Researcher: The target is a CRM domain-containing protein from Eubacteriales.

Target sequence: MTSKQRTELKAQAMKLDSIFQIGKSSLTPQSIEAIRAALKARELIKINVLKNCDDDTNELANLIAERTGAEVVQVIGKKIILYKQNMQKLEKRRLAEKRAEKKKEAAKKRARENKRGTKSEWTRADSLRKKSQAKKNK

Starting minibinder sequence: SPEERERELAAQYRQLLEDFVEGYRELQEERPGNPEAFRDQLAFFLIRAAALLREYREFREELQ

Structure prediction before any mutation:
Amino acid sequence: MTSKQRTELKAQAMKLDSIFQIGKSSLTPQSIEAIRAALKARELIKINVLKNCDDDTNELANLIAERTGAEVVQVIGKKIILYKQNMQKLEKRRLAEKRAEKKKEAAKKRARENKRGTKSEWTRADSLRKKSQAKKNK
Amino acid sequence: SPEERERELAAQYRQLLEDFVEGYRELQEERPGNPEAFRDQLAFFLIRAAALLREYREFREELQ
């Protein structure tokens, strides 16, 4: 994790509420399971270590990071900020961005065609040939 | 022993519930009237509770 990435993650984390509490029982297998699920869903989470927890917050943060494969972004008082990139979620976002861009381009093209009708007649034969080829390949 | 394991699971559930209640109290002190934060804490409490329930069911099946 770069220093720039860490600074950006710290800024994002300031807006978060804690979604998970660690209390007197400290870490349990159930807690680790829930943290892994939270990281998979959100990538960046804030954990509150309750006042009744006797464990050191920095040591807890390192232990959780080891067991979940996350990185410790920051420890502030009794708050732990963890980050774990979800490569599957990242790929889905990249695909959605590509589809949205293609949809915008198609909508812009349709709007232009509706304003003037179809493209000039001298290019109509090329358009029909391309459509026929695409349907044949489907 | 089986009796010790059952007491352990019951104690784990009780502690999980107490931690959830205390976590809610601390949240209300920091961010009063934030139902979205409470919903998140409840969801992840339920994930932990479900894991304990699975462990208890497996324990009971092994006794049979």

All structures and binding effects here are computed predictions, with no experimental measurements behind them.

How does the mutant E30Y+F44I compare with the starting binder?

Modeller: Its predicted binding is far weaker. At the start, binder Glu30 in helix 1 forms a salt bridge with target Lys79, and binder Phe44 in helix 2 rests against target Ile19, Phe20 and Ala38. The edits remove a charge and shrink a hydrophobic side chain, but the mutant has no reliable pose to show which matters.

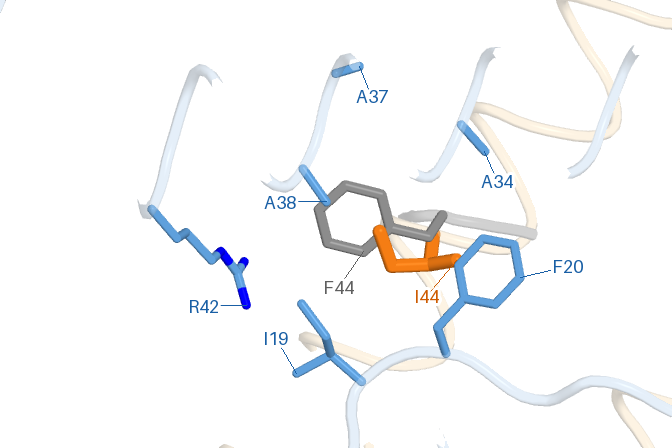
F44I near target Ile19, Phe20 and Ala38, with the old side chain gray, the new one orange and target residues blue. Each close-up shows one of several predicted models, with close polar atoms joined by dashes; some don't hold up in repeat predictions, and the text doesn't count them.

Researcher: What about Q12Y+R31H?

Modeller: The calculation strongly disfavors it. Binder Gln12 in helix 1 only grazes target Gln30, whereas Arg31 in the binder's loop makes a salt bridge with target Asp17. Histidine is shorter and mostly neutral, so it may lose that pairing, though the mutant's placement is uncertain.

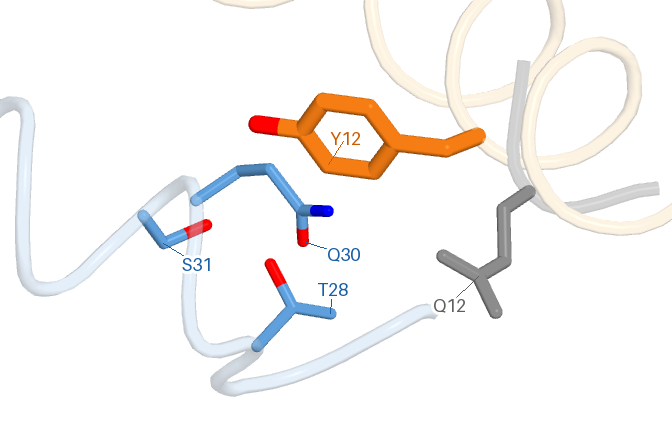
Q12Y beside target Thr28, Gln30 and Ser31.

Researcher: How does E30D+E55G fare?

Modeller: It scores far below the start, with no dependable pose. Aspartate keeps the charge but may fall short of target Lys79. Glycine removes the side chain that hydrogen-bonds to target Gln30, and could also loosen the binder's second helix.

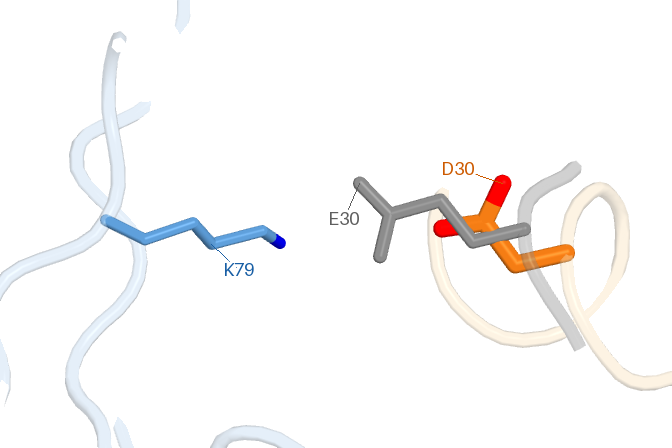
E30D with target Lys79.

Researcher: And L52A+E55K?

Modeller: This pair is expected to hurt badly. Binder Leu52 and Glu55, a turn apart on helix 2, both meet target Gln30. Alanine offers less packing surface, and lysine reverses the charge and cannot accept a hydrogen bond. The new contacts cannot be assigned with confidence.

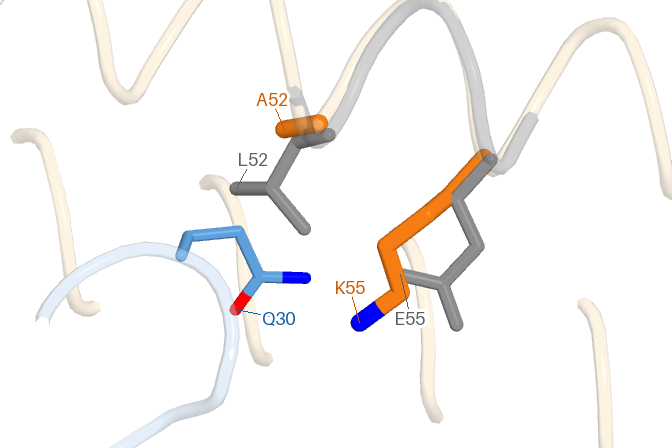
L52A+E55K near target Gln30, with the mutant laid onto the earlier design's pose.

Researcher: What does A37Y+F44W do?

Modeller: It is predicted to impair binding severely. Binder Ala37 in helix 2 sits against target Asp17, and binder Phe44 covers the hydrophobic patch around target Phe20. Enlarging both could crowd the interface, but there is no trustworthy pose to confirm that.

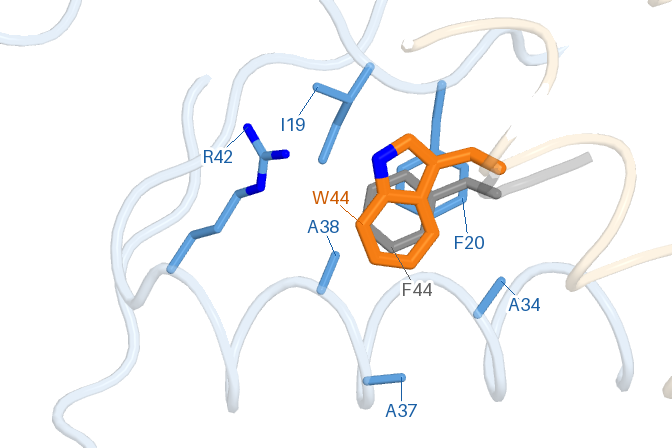
F44W near target Ile19, Phe20, Ala34 and Ala38.

Researcher: What happens with N34V+E55N?

Modeller: Predicted binding is much weaker, and the binder's position is unresolved. Its loop residue Asn34 normally hydrogen-bonds to target Asp17, which a valine side chain cannot do. Asparagine at binder position 55 remains polar but may be too short to reach target Gln30.

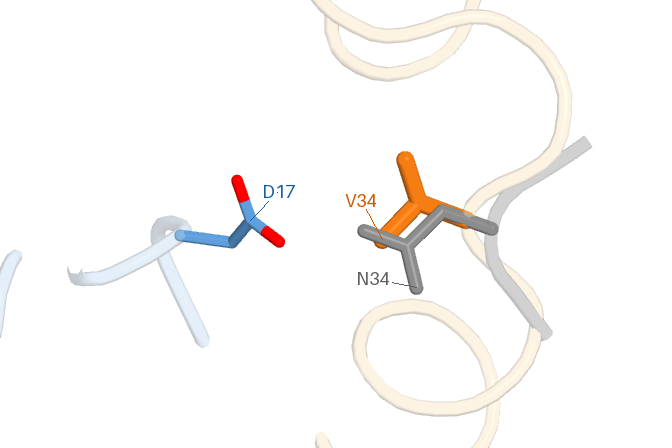
N34V beside target Asp17.

Researcher: How about R31K+F44L?

Modeller: It falls far below the start in the calculation. Lysine keeps a positive charge for target Asp17, and leucine stays hydrophobic for target Ile19, Phe20 and Ala38. The edits look mild, and without a credible pose the contacts do not explain the loss.

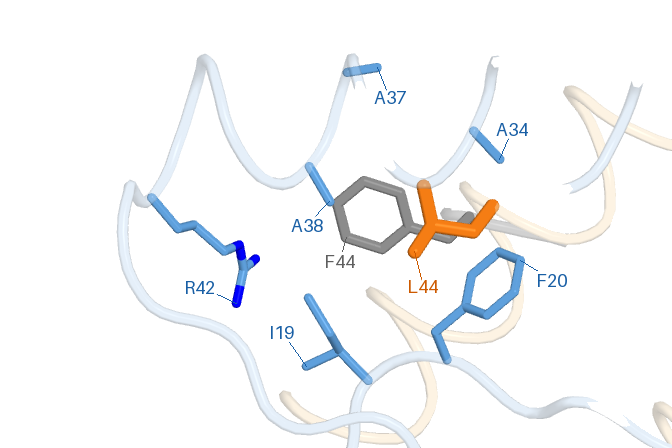
F44L near target Ile19, Phe20 and Ala38.

Researcher: What is the result for D19N+L52V?

Modeller: It is heavily disfavored by the calculation. Binder Asp19 in helix 1 lies against target Gly23 and Leu50, and hydrogen-bonds to target Ser25 and the Lys24 backbone. A neutral amide may suit that loop less well, while valine has less reach toward target Gln30. No clear binding mode emerges.

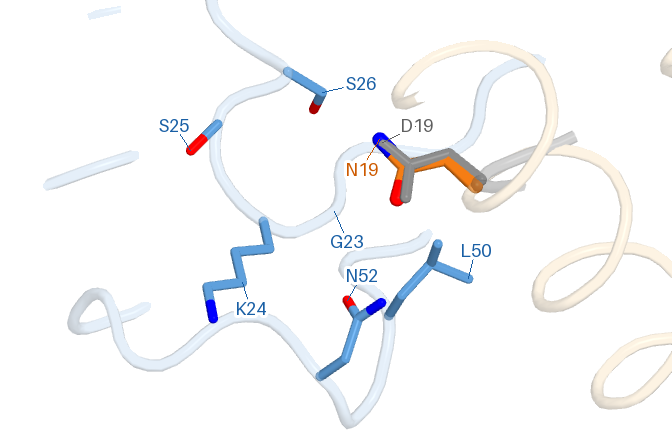
D19N among target Gly23, Lys24, Ser25 and Leu50.

Researcher: And for D19F+E30F?

Modeller: That too is expected to hurt greatly, and its pose is uncertain. Phenylalanine can reproduce neither the hydrogen bonds from binder Asp19 to the target loop nor the salt bridge from binder Glu30 to target Lys79. Either loss could contribute.

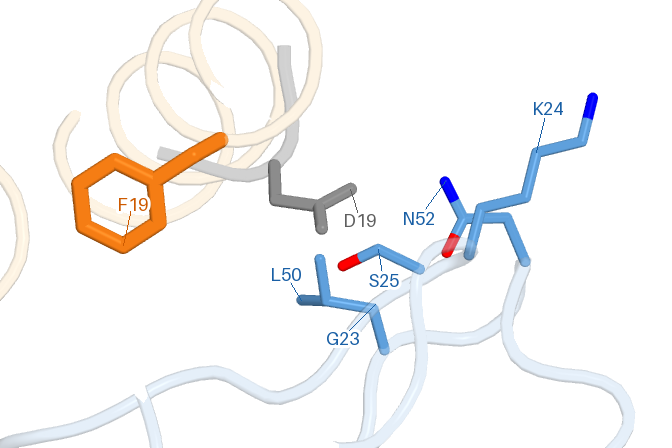
D19F near target Gly23, Lys24, Ser25 and Leu50, with the mutant laid onto the earlier design's pose.

Researcher: Where does E30W+L52Y land?

Modeller: It scores far below the start, which is still the running best. Tryptophan gives up the charge facing target Lys79, and tyrosine puts a larger ring where leucine meets target Gln30. With no settled pose, lost attraction and crowding are only possibilities.

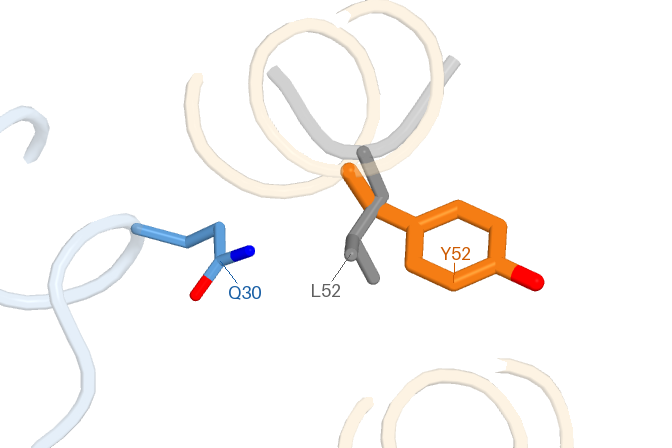
L52Y beside target Gln30.

Researcher: How about R31K+F44M?

Modeller: It is predicted to improve binding and becomes the running best. Binder Lys31 keeps the salt bridge to target Asp17, though not arginine's packing. Binder Met44 retains target Ile19, Phe20 and Ala38 and adds Ala34, while binder Gln41 gains a hydrogen bond to target Gln21.

This mutant differs from R31K+F44L only at position 44, so methionine is clearly preferred to leucine, perhaps because its flexible, unbranched chain follows the surface better. The gain over the start still belongs to the pair.

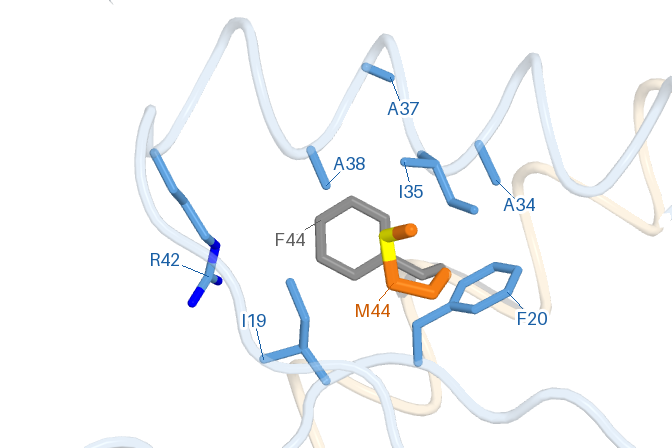
F44M near target Ile19, Phe20, Ala34 and Ala38.

Researcher: With those two edits carried forward, what does D19E+E29R do?

Modeller: Predicted binding becomes far weaker. Binder Glu19 still touches target Gly23 and bonds to Ser25, but loses target Leu50 and the Lys24 backbone. Binder Glu29 in helix 1 only brushes target Lys51, and arginine finds no lasting partner. Binder Glu26 and Gln41 also lose hydrogen bonds, suggesting a wider shift in the fit.

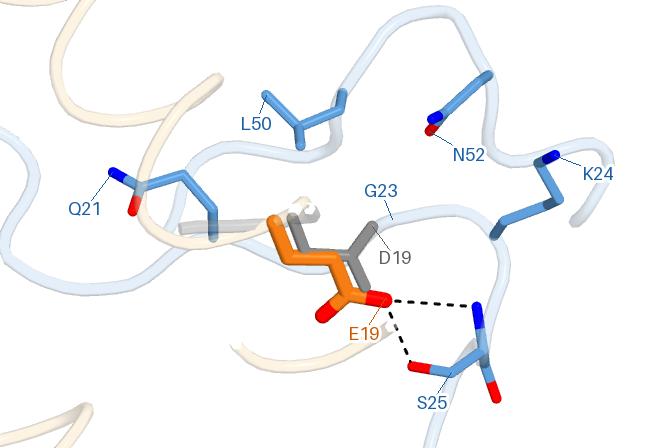
D19E among target Gly23, Lys24, Ser25 and Leu50.

Researcher: What about Q15R+R48G?

Modeller: The calculation disfavors it by a wide margin. Binder position 15 in helix 1 touches target Ser25 with either side chain. Binder Arg48 in helix 2 lies across target Phe20, Gln30, Ser31 and Ala34 and hydrogen-bonds to Gln21, whereas glycine hardly reaches the surface. Losing that coverage is the likelier cause, despite new hydrogen bonds elsewhere.

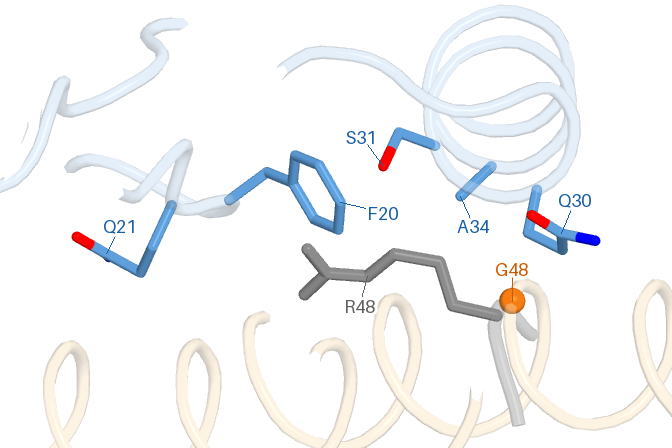
R48G near target Phe20, Gln21, Gln30, Ser31 and Ala34.

Researcher: How does D19N+M44W compare?

Modeller: It scores far below the running best. Binder Asn19 stays against target Gly23 and Leu50 but no longer bonds to Lys24 or Ser25. Binder Trp44 keeps target Phe20 and Ala34 while losing Ile19 and Ala38, and binder Gln41 loses its bonds to target Ser18 and Gln21. The bulky ring may displace the helix, though the edits cannot be separated.

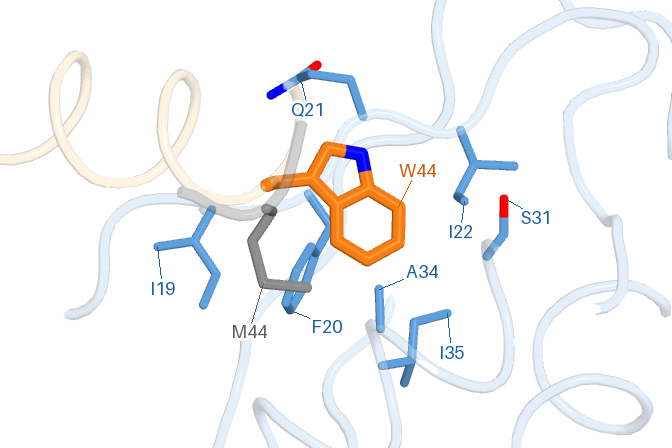
M44W near target Ile19, Phe20 and Ala34.

Researcher: And A37N+Q41S?

Modeller: It is predicted to impair binding greatly. Binder Gln41 in helix 2 hydrogen-bonds to target Ser18 and Gln21 and leans on Ile19, a span serine probably cannot cover. Asparagine also adds bulk where binder Ala37 meets target Asp17. The mutant cannot be placed reliably.

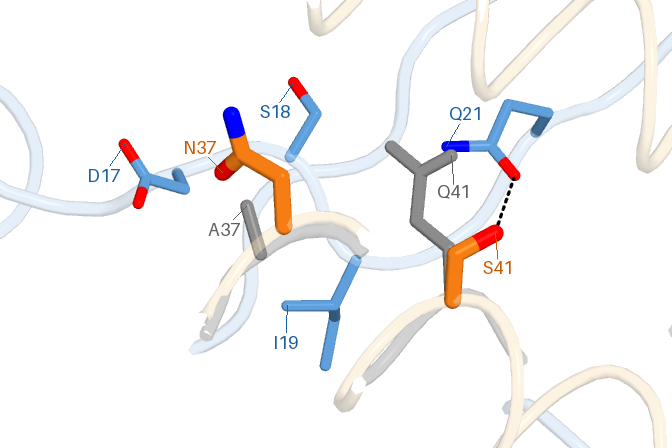
A37N+Q41S beside target Asp17, Ser18, Ile19 and Gln21.

Researcher: What happens with K31G+Q41N?

Modeller: It is expected to hurt, though less drastically. Glycine in the binder's loop loses the salt bridge to target Asp17. Binder Asn41 still touches target Ile19 and bonds to Gln21 and the Ser18 backbone, but misses the Ser18 side chain. Binder Met44 also slips off target Ile19. Both lost charge and shorter reach may count.

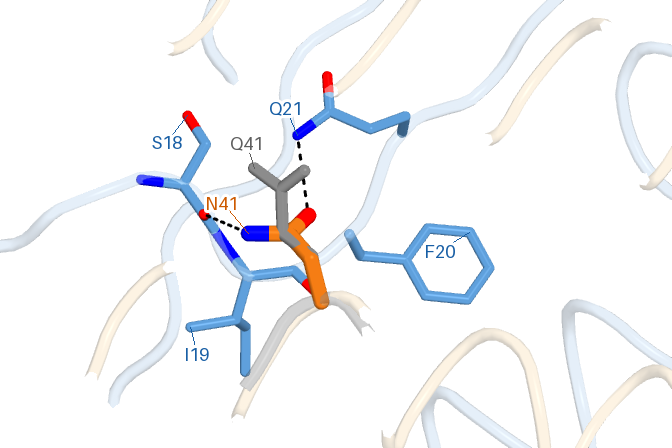
Q41N beside target Ser18, Ile19 and Gln21.

Researcher: Where does R48Y+E61A land?

Modeller: The calculation favors it, making it the running best. Binder Tyr48 covers target Phe20, Gln30 and Ser31 as arginine does, gives up Ala34, and hydrogen-bonds to Thr28 instead of Gln21. Binder Gln41 also lets go of target Gln21. A ring with a polar tip plausibly suits this mixed surface. Binder position 61 in helix 2 has no stable contact either way, but alanine could contribute indirectly.

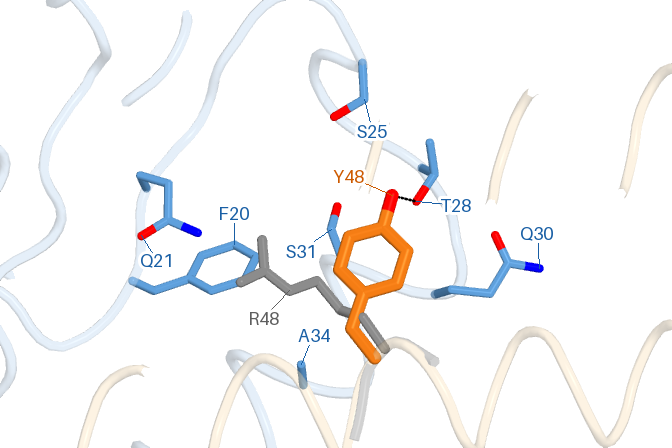
R48Y among target Phe20, Thr28, Gln30 and Ser31.

Researcher: Keeping those edits, what does L27V+K31R do?

Modeller: Predicted binding is stronger, and this becomes the running best. Binder Leu27 in helix 1 has no persistent contact, whereas valine settles against target Asp17 and Ser18. Binder Arg31 keeps the Asp17 salt bridge and adds hydrogen bonds to the backbone of target Met14 and Leu16, despite the like charge of target Lys46 nearby.

Binder Asp19 trades target Gly23 and Ser25 for a backbone hydrogen bond with Gln21. Binder Gln41 regains its bond to that same residue, and binder Gln15 leaves target Ser25. The smaller valine may let the binder reseat, since the starting arginine lacks those backbone bonds, but neither edit is isolated.

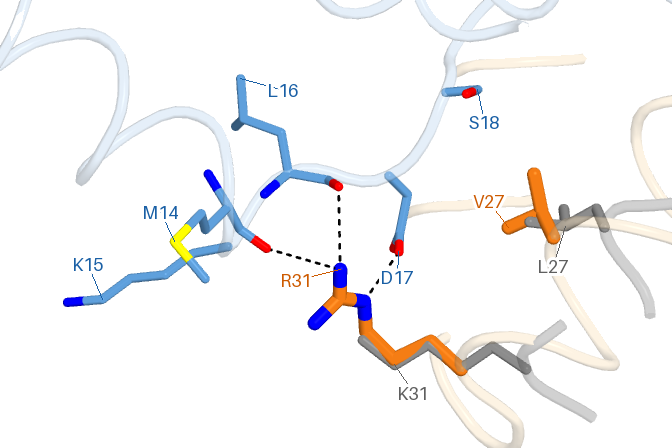
L27V+K31R near target Met14, Leu16, Asp17 and Ser18.

Researcher: How does E26Q+A43E fare on that background?

Modeller: Predicted binding is essentially unchanged, so neither edit is kept. Binder position 26 in helix 1 hydrogen-bonds to target Asn48 as either acid or amide. In helix 2, binder Glu43 forms a salt bridge with target Arg42, where alanine has no regular partner. Some packing is gained elsewhere, but binder Asp19, Ala37 and Gln41 each lose a contact, so the changes may cancel.

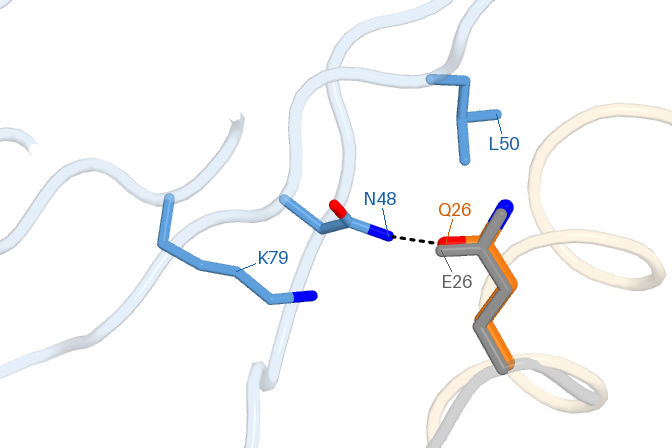
E26Q near target Asn48, Leu50 and Lys79.

Researcher: Which design is best overall?

Modeller: The one carrying L27V+F44M+R48Y+E61A, with its original Arg31 restored. It scores far above the start, and its predicted interface is confident.

Final sequence: SPEERERELAAQYRQLLEDFVEGYREVQEERPGNPEAFRDQLAMFLIYAAALLREYREFRAELQ

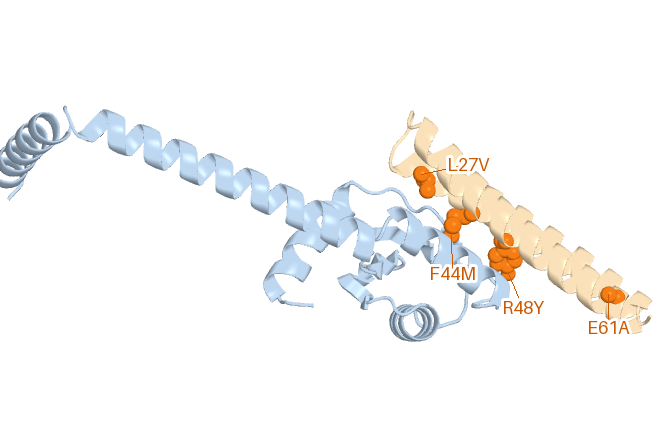
The whole final complex, with the target pale blue, the binder pale orange and side chains that differ from the start as orange spheres.

Researcher: What does this target want from a binder?

Modeller: The predictions favor a hydrophobic center with polar partners around it, though paired edits make most single-position preferences inferences. At binder position 44, they favor flexible methionine against target Ile19, Phe20, Ala34, Ile35 and Ala38. At 48, they favor a large side chain with a polar tip, such as tyrosine reaching target Thr28. Near target Asp17 and Ser18, the favored binder combination is compact Val27, positively charged Arg31, polar Asn34, small Ala37 and the long amide of Gln41.

The best-scoring binder also keeps Asp19 by target Gln21 and Leu50, Glu30 opposite target Lys79, and Leu52 and Glu55 against target Gln30. Its Asp40 and Arg54 pair with target Arg42 and Glu33, although no mutant tests them, and its position 26 appears to accept an acid or an amide.

The calculation disfavors mutants with leucine, isoleucine or tryptophan at binder position 44, glycine at 31 or 48, a larger residue at 37 or a shorter one at 41. It also disfavors every mutant that replaces binder Asp19, Glu30, Leu52 or Glu55, even with a close chemical relative.